A tryptophan near the amino terminus stood out in the target site, its broad indole ring lying between two helices of the binder. The target was a DUF2007 domain-containing protein from Emticicia, and the binder was an 85-residue minibinder. Every structure and outcome described here was predicted by computation, and none was measured.

Target sequence: MANWIKVFESPNVYRAEMLKNELLNKEIAAVVLNKKDRNYLLGWCEVHVQEYQEEAAKEIIDIFNQNDEETKPTI

Starting design: PSLAEEALRVARLLFAAESDDRKERLIEELYNLVGQSGSPAALRHGATFLAAVSTKPALGISDEEEEAHFEGFAEALRRDIRRNQ

Computed backbone of the complex, before any changes:
Amino acid sequence: MANWIKVFESPNVYRAEMLKNELLNKEIAAVVLNKKDRNYLLGWCEVHVQEYQEEAAKEIIDIFNQNDEETKPTI
Amino acid sequence: PSLAEEALRVARLLFAAESDDRKERLIEELYNLVGQSGSPAALRHGATFLAAVSTKPALGISDEEEEAHFEGFAEALRRDIRRNQ
């Protein structure tokens, strides 16, 4: 059984790669998978981390998501 | 064969794969093998190689860049194989 767990998904491959880089900066191994399904045309991507680092990764992700939503000018 | 030997075999097949269907199956197989690794280097390099292969069309990753990630992963696996003798 794999020790990976999915912690993030986005239709934007660049956003998934940004998160992966943030996780790597904190020494959390992260893999980005571009999932093949009907949504591949939208660039649907998942970020996976090791199970034992799930809580640390989710803390980083919460900040990552909050900053992006609050600072985006909209529209 | 050890998990590192299996991972190296699958990584070589994935790097050489030419069809999208074969790549998809090999990515899933390698993902599981890398996740079972106890080696931090193999884990990091394996994750980097898998990401490169999986996102290459969307990010415009070059063949040279993909090959560099493959070689880094392969070297990490060879070190693991030597340690487990």
């Amino acid at each position: 059984m794999a020790n990976w767990i999915k912690v993030f998904e986005s239709p934007n491959v660049y956003r998934a790669e940004m998160l992966k880089n943030e996780l790597l900066n904190k020494e959390i191994a992260a893999v980005v998978l571009n999932k093949k399904d009907r949504n591949y045309l939208l660039g649907w991507c998942e970020v996976h981390v090791q199970e034992y680092q799930e809580e640390a990764a989710k803390e980083i992700i919460d900040i990552f998501n909050q900053n992006d939503e609050e600072t985006k000018p909209t529209i | 064969p050890s998990l590192a030997e299996e991972a190296l075999r699958v990584a070589r097949l994935l790097f050489a794969a030419e069809s999208d269907d074969r790549k998809e199956r090999l990515i899933e197989e390698l993902y599981n093998l890398v996740g079972q690794s106890g080696s931090p280097a193999a884990l990091r390099h394996g994750a980097t190689f898998l990401a490169a292969v999986s996102t290459k069309p969307a990010l415009g990753i070059s063949d040279e860049e993909e090959e560099a990630h493959f070689e880094g992963f392969a070297e990490a696996l060879r070190r693991d194989i030597r340690r487990n003798q």

In the starting model, binder Tyr31 on helix 2 and Leu43 on helix 3 both leaned on that tryptophan, target Trp4. Helix 3 continued past the target strand running from Val31 to Asn34 and reached a target helix bearing Val13, Tyr14 and Glu17. This design was the first running best.

## Mutant 1: position 11

Changing binder alanine 11 to leucine was strongly disfavored by the calculation. Ala11, on helix 1, had no consistent contact with the target, yet the mutant could not be placed reliably. The contacts did not explain this, though a larger side chain may have disturbed the binder's own fold. The edit was dropped.

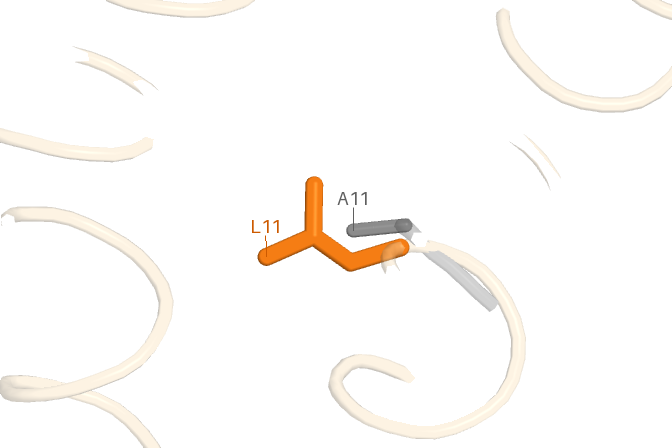
Alanine 11 to leucine, with the old side chain gray and the new one orange; target residues, blue in close-ups, were too distant to draw here. The close-ups each come from a single predicted structure, whose polar contacts are dashed; some don't hold up in repeat predictions, and the text doesn't count them.

## Mutant 2: position 43

The calculation strongly disfavored binder leucine 43 to tyrosine. Leu43 had nestled against target Trp4, Ala29 and Gln50, whereas tyrosine gave no dependable binding arrangement. A long, rigid phenol may have fitted poorly in a space suited to a branched aliphatic group. Leu43 stayed.

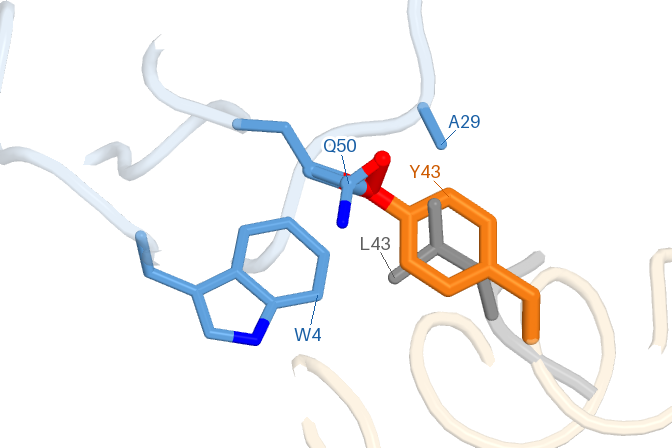
Leucine 43 to tyrosine, beside target Trp4, Ala29 and Gln50.

## Mutant 3: positions 31 and 58

Binder tyrosine 31 to phenylalanine, together with alanine 58 to leucine, was heavily disfavored. Tyr31 had touched target Trp4, Val31, Leu33 and His48 and hydrogen-bonded to that histidine, while Ala58 had rested on target Val13. The mutant's placement was uncertain. Either the missing hydroxyl or crowding near Val13 could have been responsible, and neither edit was kept.

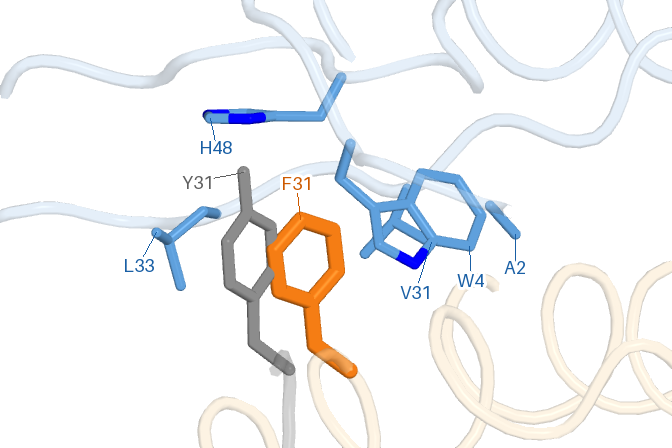
Tyrosine 31 to phenylalanine, among target Trp4, Val31, Leu33 and His48.

## Mutant 4: positions 32 and 35

Pairing binder asparagine 32 to histidine with glycine 35 to leucine was strongly disfavored. On helix 2, Asn32 had only grazed target Ala2, but the Gly35 backbone had hydrogen-bonded to target Asn3. No convincing complex emerged. Glycine permits a close approach that leucine might have blocked, although the edits were not separated. Both were discarded.

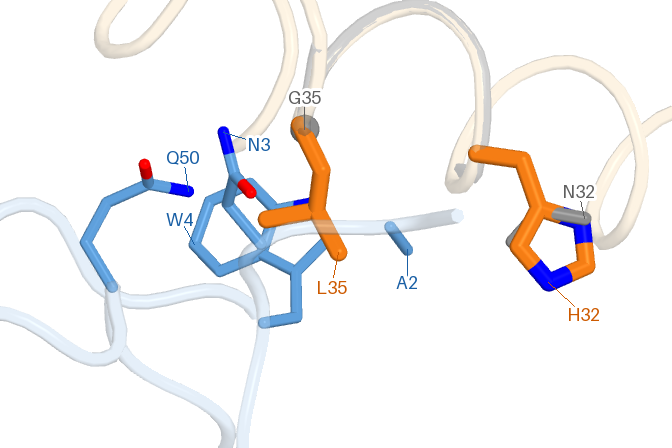
Glycine 35 to leucine and asparagine 32 to histidine, overlaid on the earlier pose near target Ala2, Asn3, Trp4 and Gln50.

## Mutant 5: position 43

Binder leucine 43 to histidine was disfavored by a wide margin, leaving the start as the running best. Leucine's packing against target Trp4, Ala29 and Gln50 gave way to an unreliable model. Since tyrosine had fared similarly, this spot seemed ill suited to flat rings carrying polar atoms.

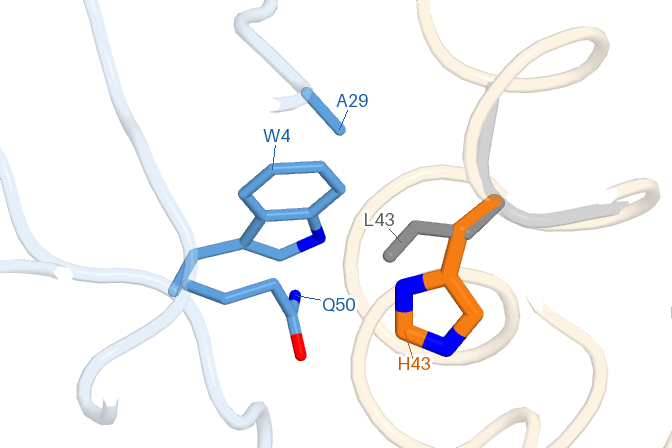
Leucine 43 to histidine, overlaid on the earlier pose beside target Trp4, Ala29 and Gln50.

## Mutant 6: position 31

Binder tyrosine 31 to methionine was strongly favored by the calculation and became the running best. Met31 gave up the hydrogen bond to target His48 but still packed against target Trp4, Val31, Leu33 and His48, kept its backbone bond to Trp4, and also reached target Met1.

Elsewhere, binder Asn32 gained a hydrogen bond to the target Ala2 backbone, and binder Ala47 settled onto target Ala29 and Ala30 as binder Leu43 left Ala29. The flexible thioether side chain probably followed this surface better than a rigid ring, letting both helices seat more closely.

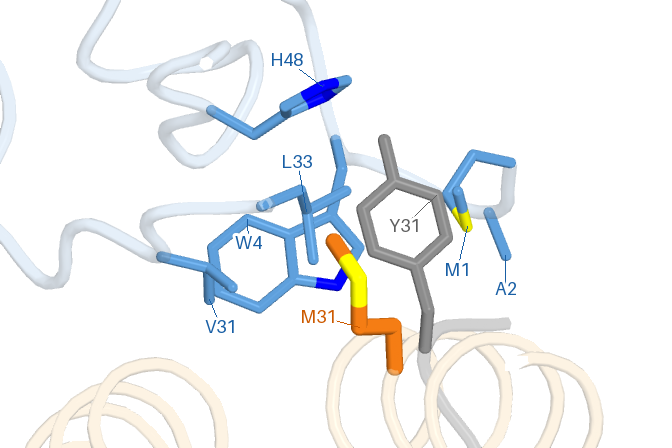
Tyrosine 31 to methionine, among target Met1, Trp4, Val31, Leu33 and His48.

## Mutant 7: positions 28 and 59

On the Met31 design, binder glutamate 28 to leucine plus leucine 59 to tyrosine was strongly disfavored. Glu28 had lain against target Met1, and Leu59 against target Val13, Tyr14 and Glu17. With two separate patches altered and no trustworthy model of the complex, the loss could not be assigned to either edit. Neither was carried forward.

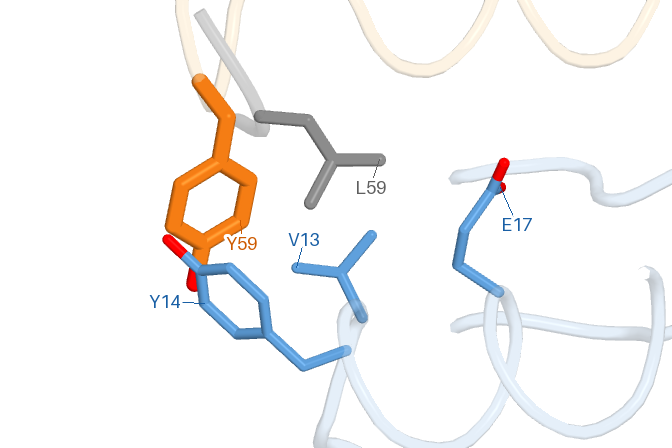
Leucine 59 to tyrosine, superimposed on the earlier pose near target Val13, Tyr14 and Glu17.

## Mutant 8: positions 32 and 47

The calculation heavily disfavored binder asparagine 32 to leucine with alanine 47 to phenylalanine, and the pair was dropped. Asn32 had bonded to the target Ala2 backbone, and Ala47 had sat against target Ala29, Ala30 and Val31. The mutant found no well-defined position. Leucine's side chain cannot hydrogen-bond, and a phenyl ring may have wedged helix 3 away from the target.

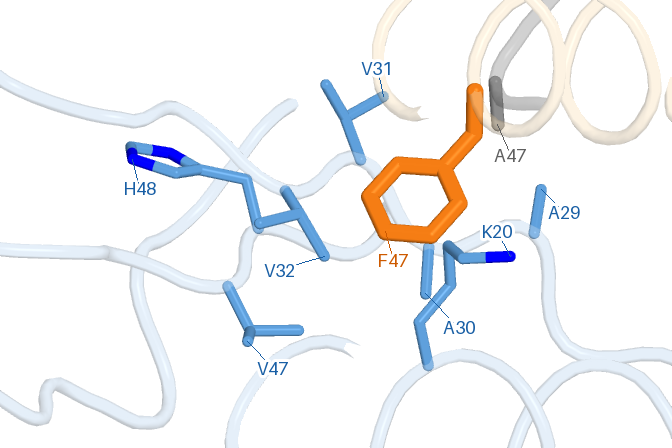
Alanine 47 to phenylalanine, laid onto the earlier pose, with target residues including Ala29, Ala30 and Val31.

## Mutant 9: positions 20 and 54

Binder aspartate 20 to glutamate, combined with serine 54 to asparagine, was strongly disfavored. Asp20 had brushed target Lys36, whereas Glu20 lay near the like charge of target Asp37. Ser54 had hydrogen-bonded to the target backbone at Asn34; Asn54 bonded at Val32 instead, touching that residue as well as target Leu33. Binder Met31 also lost target His48, and binder Ala47 lost target Val31. Repulsion, the shifted bond or both may have mattered, and the running best stood.

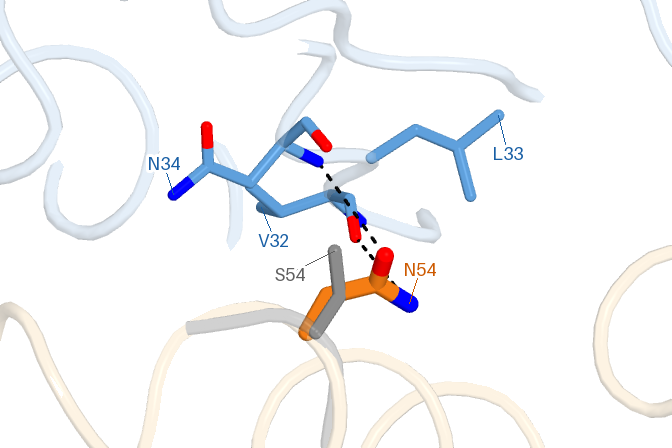
Serine 54 to asparagine, alongside target Val32, Leu33 and Asn34.

## Mutant 10: position 59

On its own, binder leucine 59 to phenylalanine was strongly disfavored. Leucine had fitted against target Val13, Tyr14 and Glu17, but phenylalanine yielded no credible docking. Both side chains are hydrophobic, so shape was the likelier problem, and tyrosine may have shared it in mutant 7. Leu59 was retained.

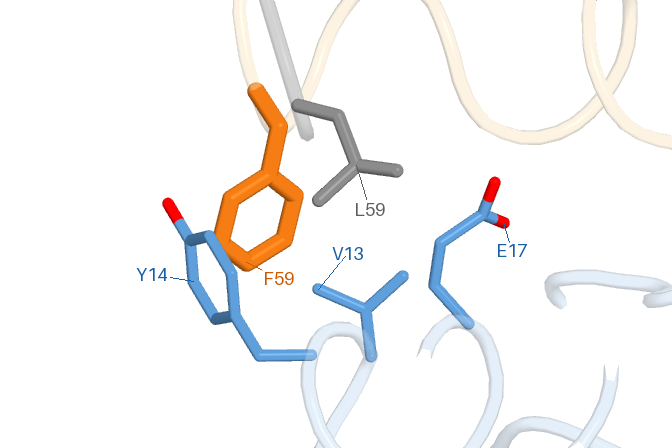
Leucine 59 to phenylalanine, overlaid on the earlier pose by target Val13, Tyr14 and Glu17.

## Mutant 11: positions 47 and 48

Binder alanine 47 to methionine with threonine 48 to isoleucine was disfavored by a large margin and set aside. Ala47 had pressed against target Ala29, Ala30 and Val31, while Thr48 had scarcely reached target Leu24. The predicted complex became uncertain. As in mutant 8, a lack of room at position 47 was plausible, though both enlargements came with a second edit.

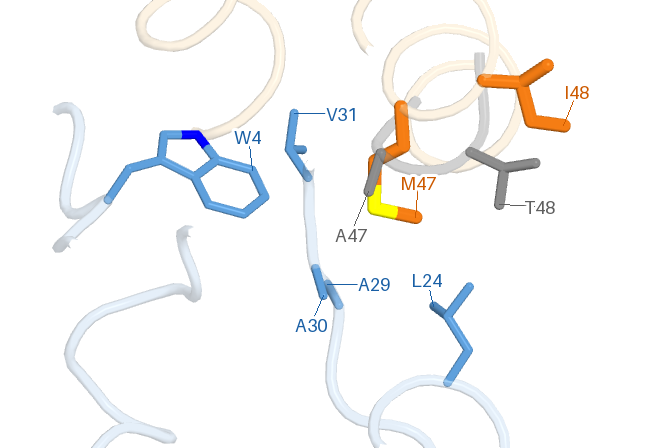
Alanine 47 to methionine and threonine 48 to isoleucine, near target Trp4, Leu24, Ala29, Ala30 and Val31.

## Mutant 12: positions 31 and 44

The calculation strongly disfavored binder methionine 31 to phenylalanine with arginine 44 to isoleucine. Phe31 kept methionine's contacts except target Met1. Ile44 packed against target Ala29, which arginine had only skimmed. Binder Val34 gained target Trp4 and binder Leu43 regained Ala29, but binder Asn32 lost its bond to target Ala2 and binder Ala47 left target Val31. A ring at position 31 may have partly undone the seating that methionine allowed. Neither edit was adopted.

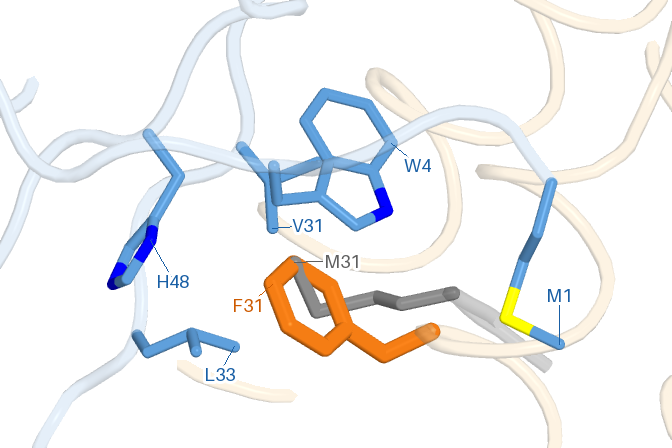
Methionine 31 to phenylalanine, among target Met1, Trp4, Val31, Leu33 and His48.

## Mutant 13: positions 22 and 51

Binder arginine 22 to alanine with alanine 51 to serine was favored, and both edits joined Met31 in the running best. Position 22 had no lasting target contact before or after. Ala51 had touched target Lys20 and Val32; Ser51 stayed against Val32 and hydrogen-bonded to its backbone. Binder Asn32 picked up target Met1, while binder Ala47 lost target Val31. A small hydroxyl satisfying the strand's backbone was a plausible source of the gain, but position 22 could not be ruled out.

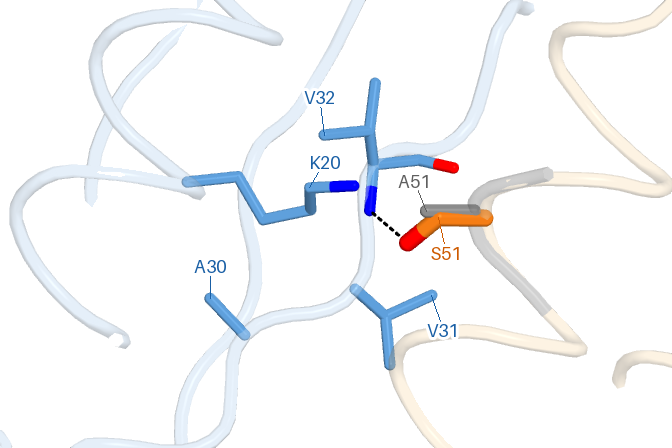
Alanine 51 to serine, beside target Lys20, Ala30, Val31 and Val32.

## Mutant 14: position 50

Against this new running best, binder leucine 50 to glycine was strongly disfavored. Leu50 had covered target Val31, whereas glycine hardly reached it or target Val32. Binder Met31 lost target Leu33 and His48, and binder Gly35 lost its bond to target Asn3. Leucine probably supported the neighboring hydrophobic cluster, and glycine may also have loosened helix 3. The edit was dropped.

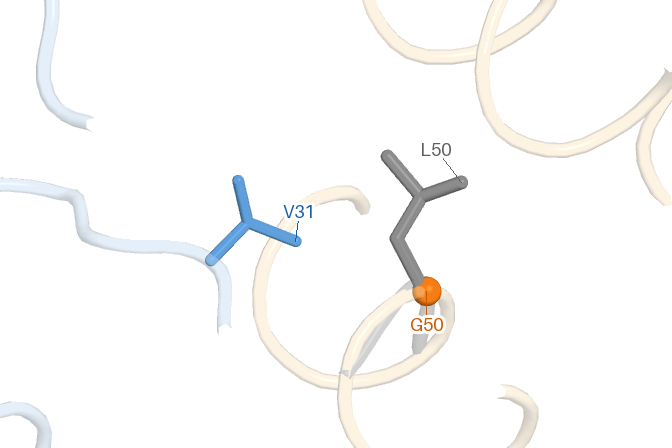
Leucine 50 to glycine, opposite target Val31.

## Mutant 15: position 32

Binder asparagine 32 to valine was neither favored nor disfavored, and the running best stood. Valine gave up asparagine's packing against target Met1 and its bond to the target Ala2 backbone. Meanwhile, binder Leu43 reached target Ala29 and binder Ser51 reached target Lys20. Either these gains compensated, or Asn32's contacts had contributed little.

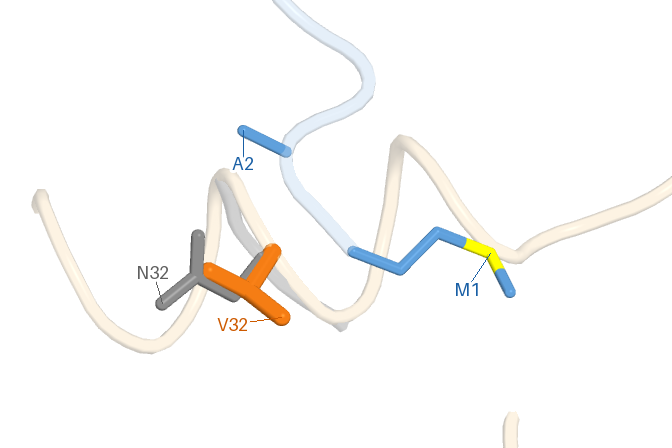
Asparagine 32 to valine, near target Met1 and Ala2.

## Mutant 16: positions 31 and 59

Binder methionine 31 to leucine with leucine 59 to serine was disfavored and not kept. Leu31 held methionine's contacts except target His48, while Ser59 merely brushed target Val13 and Tyr14 and no longer met target Glu17. Binder Thr55 gained a hydrogen bond to Glu17 and binder Leu43 reached target Ala29, but binder Ala47 left target Ala29 and Ala30, and binder Asn32 left target Met1. Thinner packing at either edited position could have explained the decline.

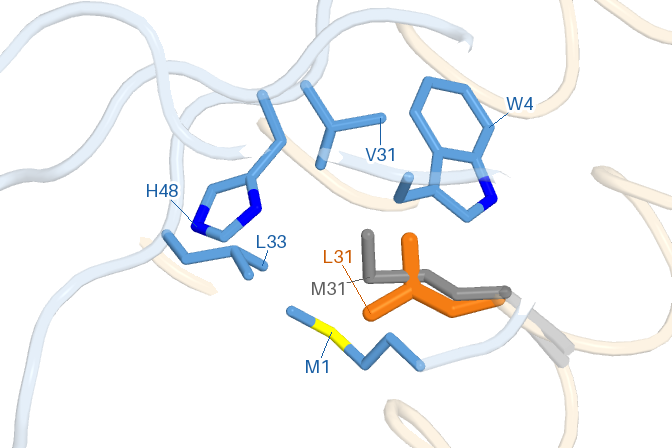
Methionine 31 to leucine, among target Met1, Trp4, Val31, Leu33 and His48.

## Mutant 17: position 44

The calculation was essentially indifferent to binder arginine 44 to isoleucine, so Arg44 remained. Isoleucine kept arginine's contact with target Leu24 and added target Glu27 and Ala29. Binder Ser51 gained target Lys20 and a bond to the target Ala30 backbone, yet the extra contacts brought no clear advantage. Although the background differed, this suggested that phenylalanine had caused the loss in mutant 12.

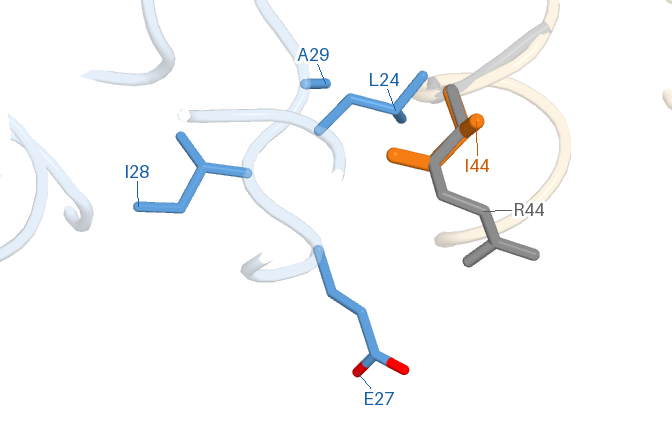
Arginine 44 to isoleucine, beside target Leu24, Glu27, Ile28 and Ala29.

## Mutant 18: position 50

Binder leucine 50 to phenylalanine came out about level with the running best, which was retained. The ring lay against target Val31 as leucine had, although binder Ser54 lost its packing with target Leu33. Taken with the glycine result, this implied that position 50 needed hydrophobic bulk but tolerated more than one shape.

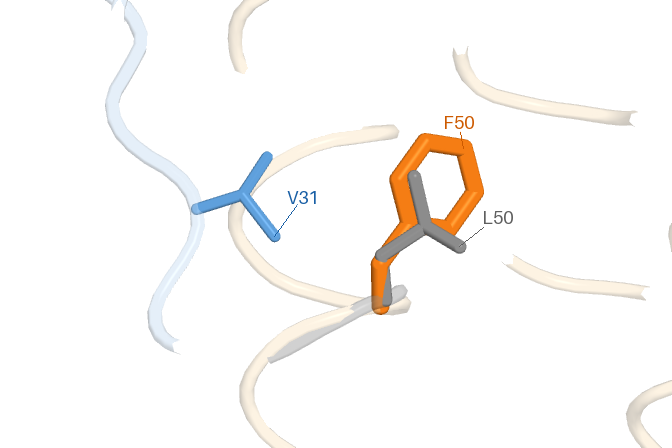
Leucine 50 to phenylalanine, opposite target Val31.

## The final design and the target's preferences

The overall best was mutant 13, which the calculation strongly favored over the start and modelled with a confident interface. It carried arginine 22 to alanine, tyrosine 31 to methionine and alanine 51 to serine.

Final design: PSLAEEALRVARLLFAAESDDAKERLIEELMNLVGQSGSPAALRHGATFLSAVSTKPALGISDEEEEAHFEGFAEALRRDIRRNQ

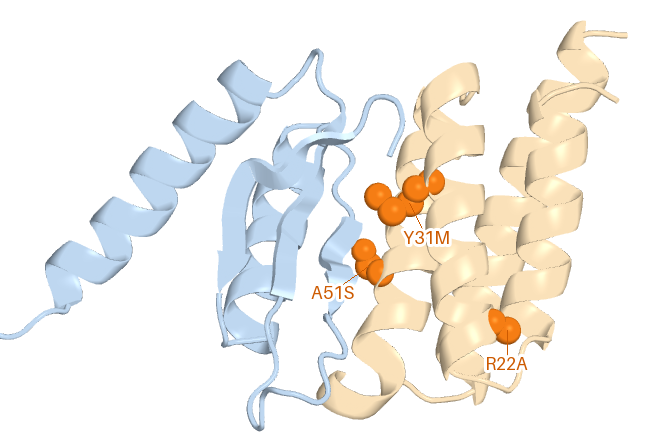
The whole final complex, with the target pale blue, the binder pale orange and the side chains that differ from the start as orange spheres.

The predictions favored a binder that covered the target's hydrophobic patches with well-fitted side chains. Flexible methionine at binder position 31 suited target Trp4, Val31, Leu33 and His48, supported by leucine at binder position 43 and leucine or phenylalanine at 50. Leucine at binder position 59 suited the target helix around Val13 and Tyr14.

Where the chains ran close, the preferred design used small residues. Binder Gly35 and Ala47 lay against the target, and binder Ser51 and Ser54 hydrogen-bonded to its strand backbone, although these four positions were edited only in double mutants. Binder positions 32 and 44 each accepted a branched hydrophobic residue with little effect.

The predictions argued against rings at binder positions 31, 43 and 59, stripping the side chain from 50, and leucine at 11, away from the interface. More tentatively, they discouraged added bulk at binder positions 35, 47 and 54, and an acidic side chain reaching toward target Asp37.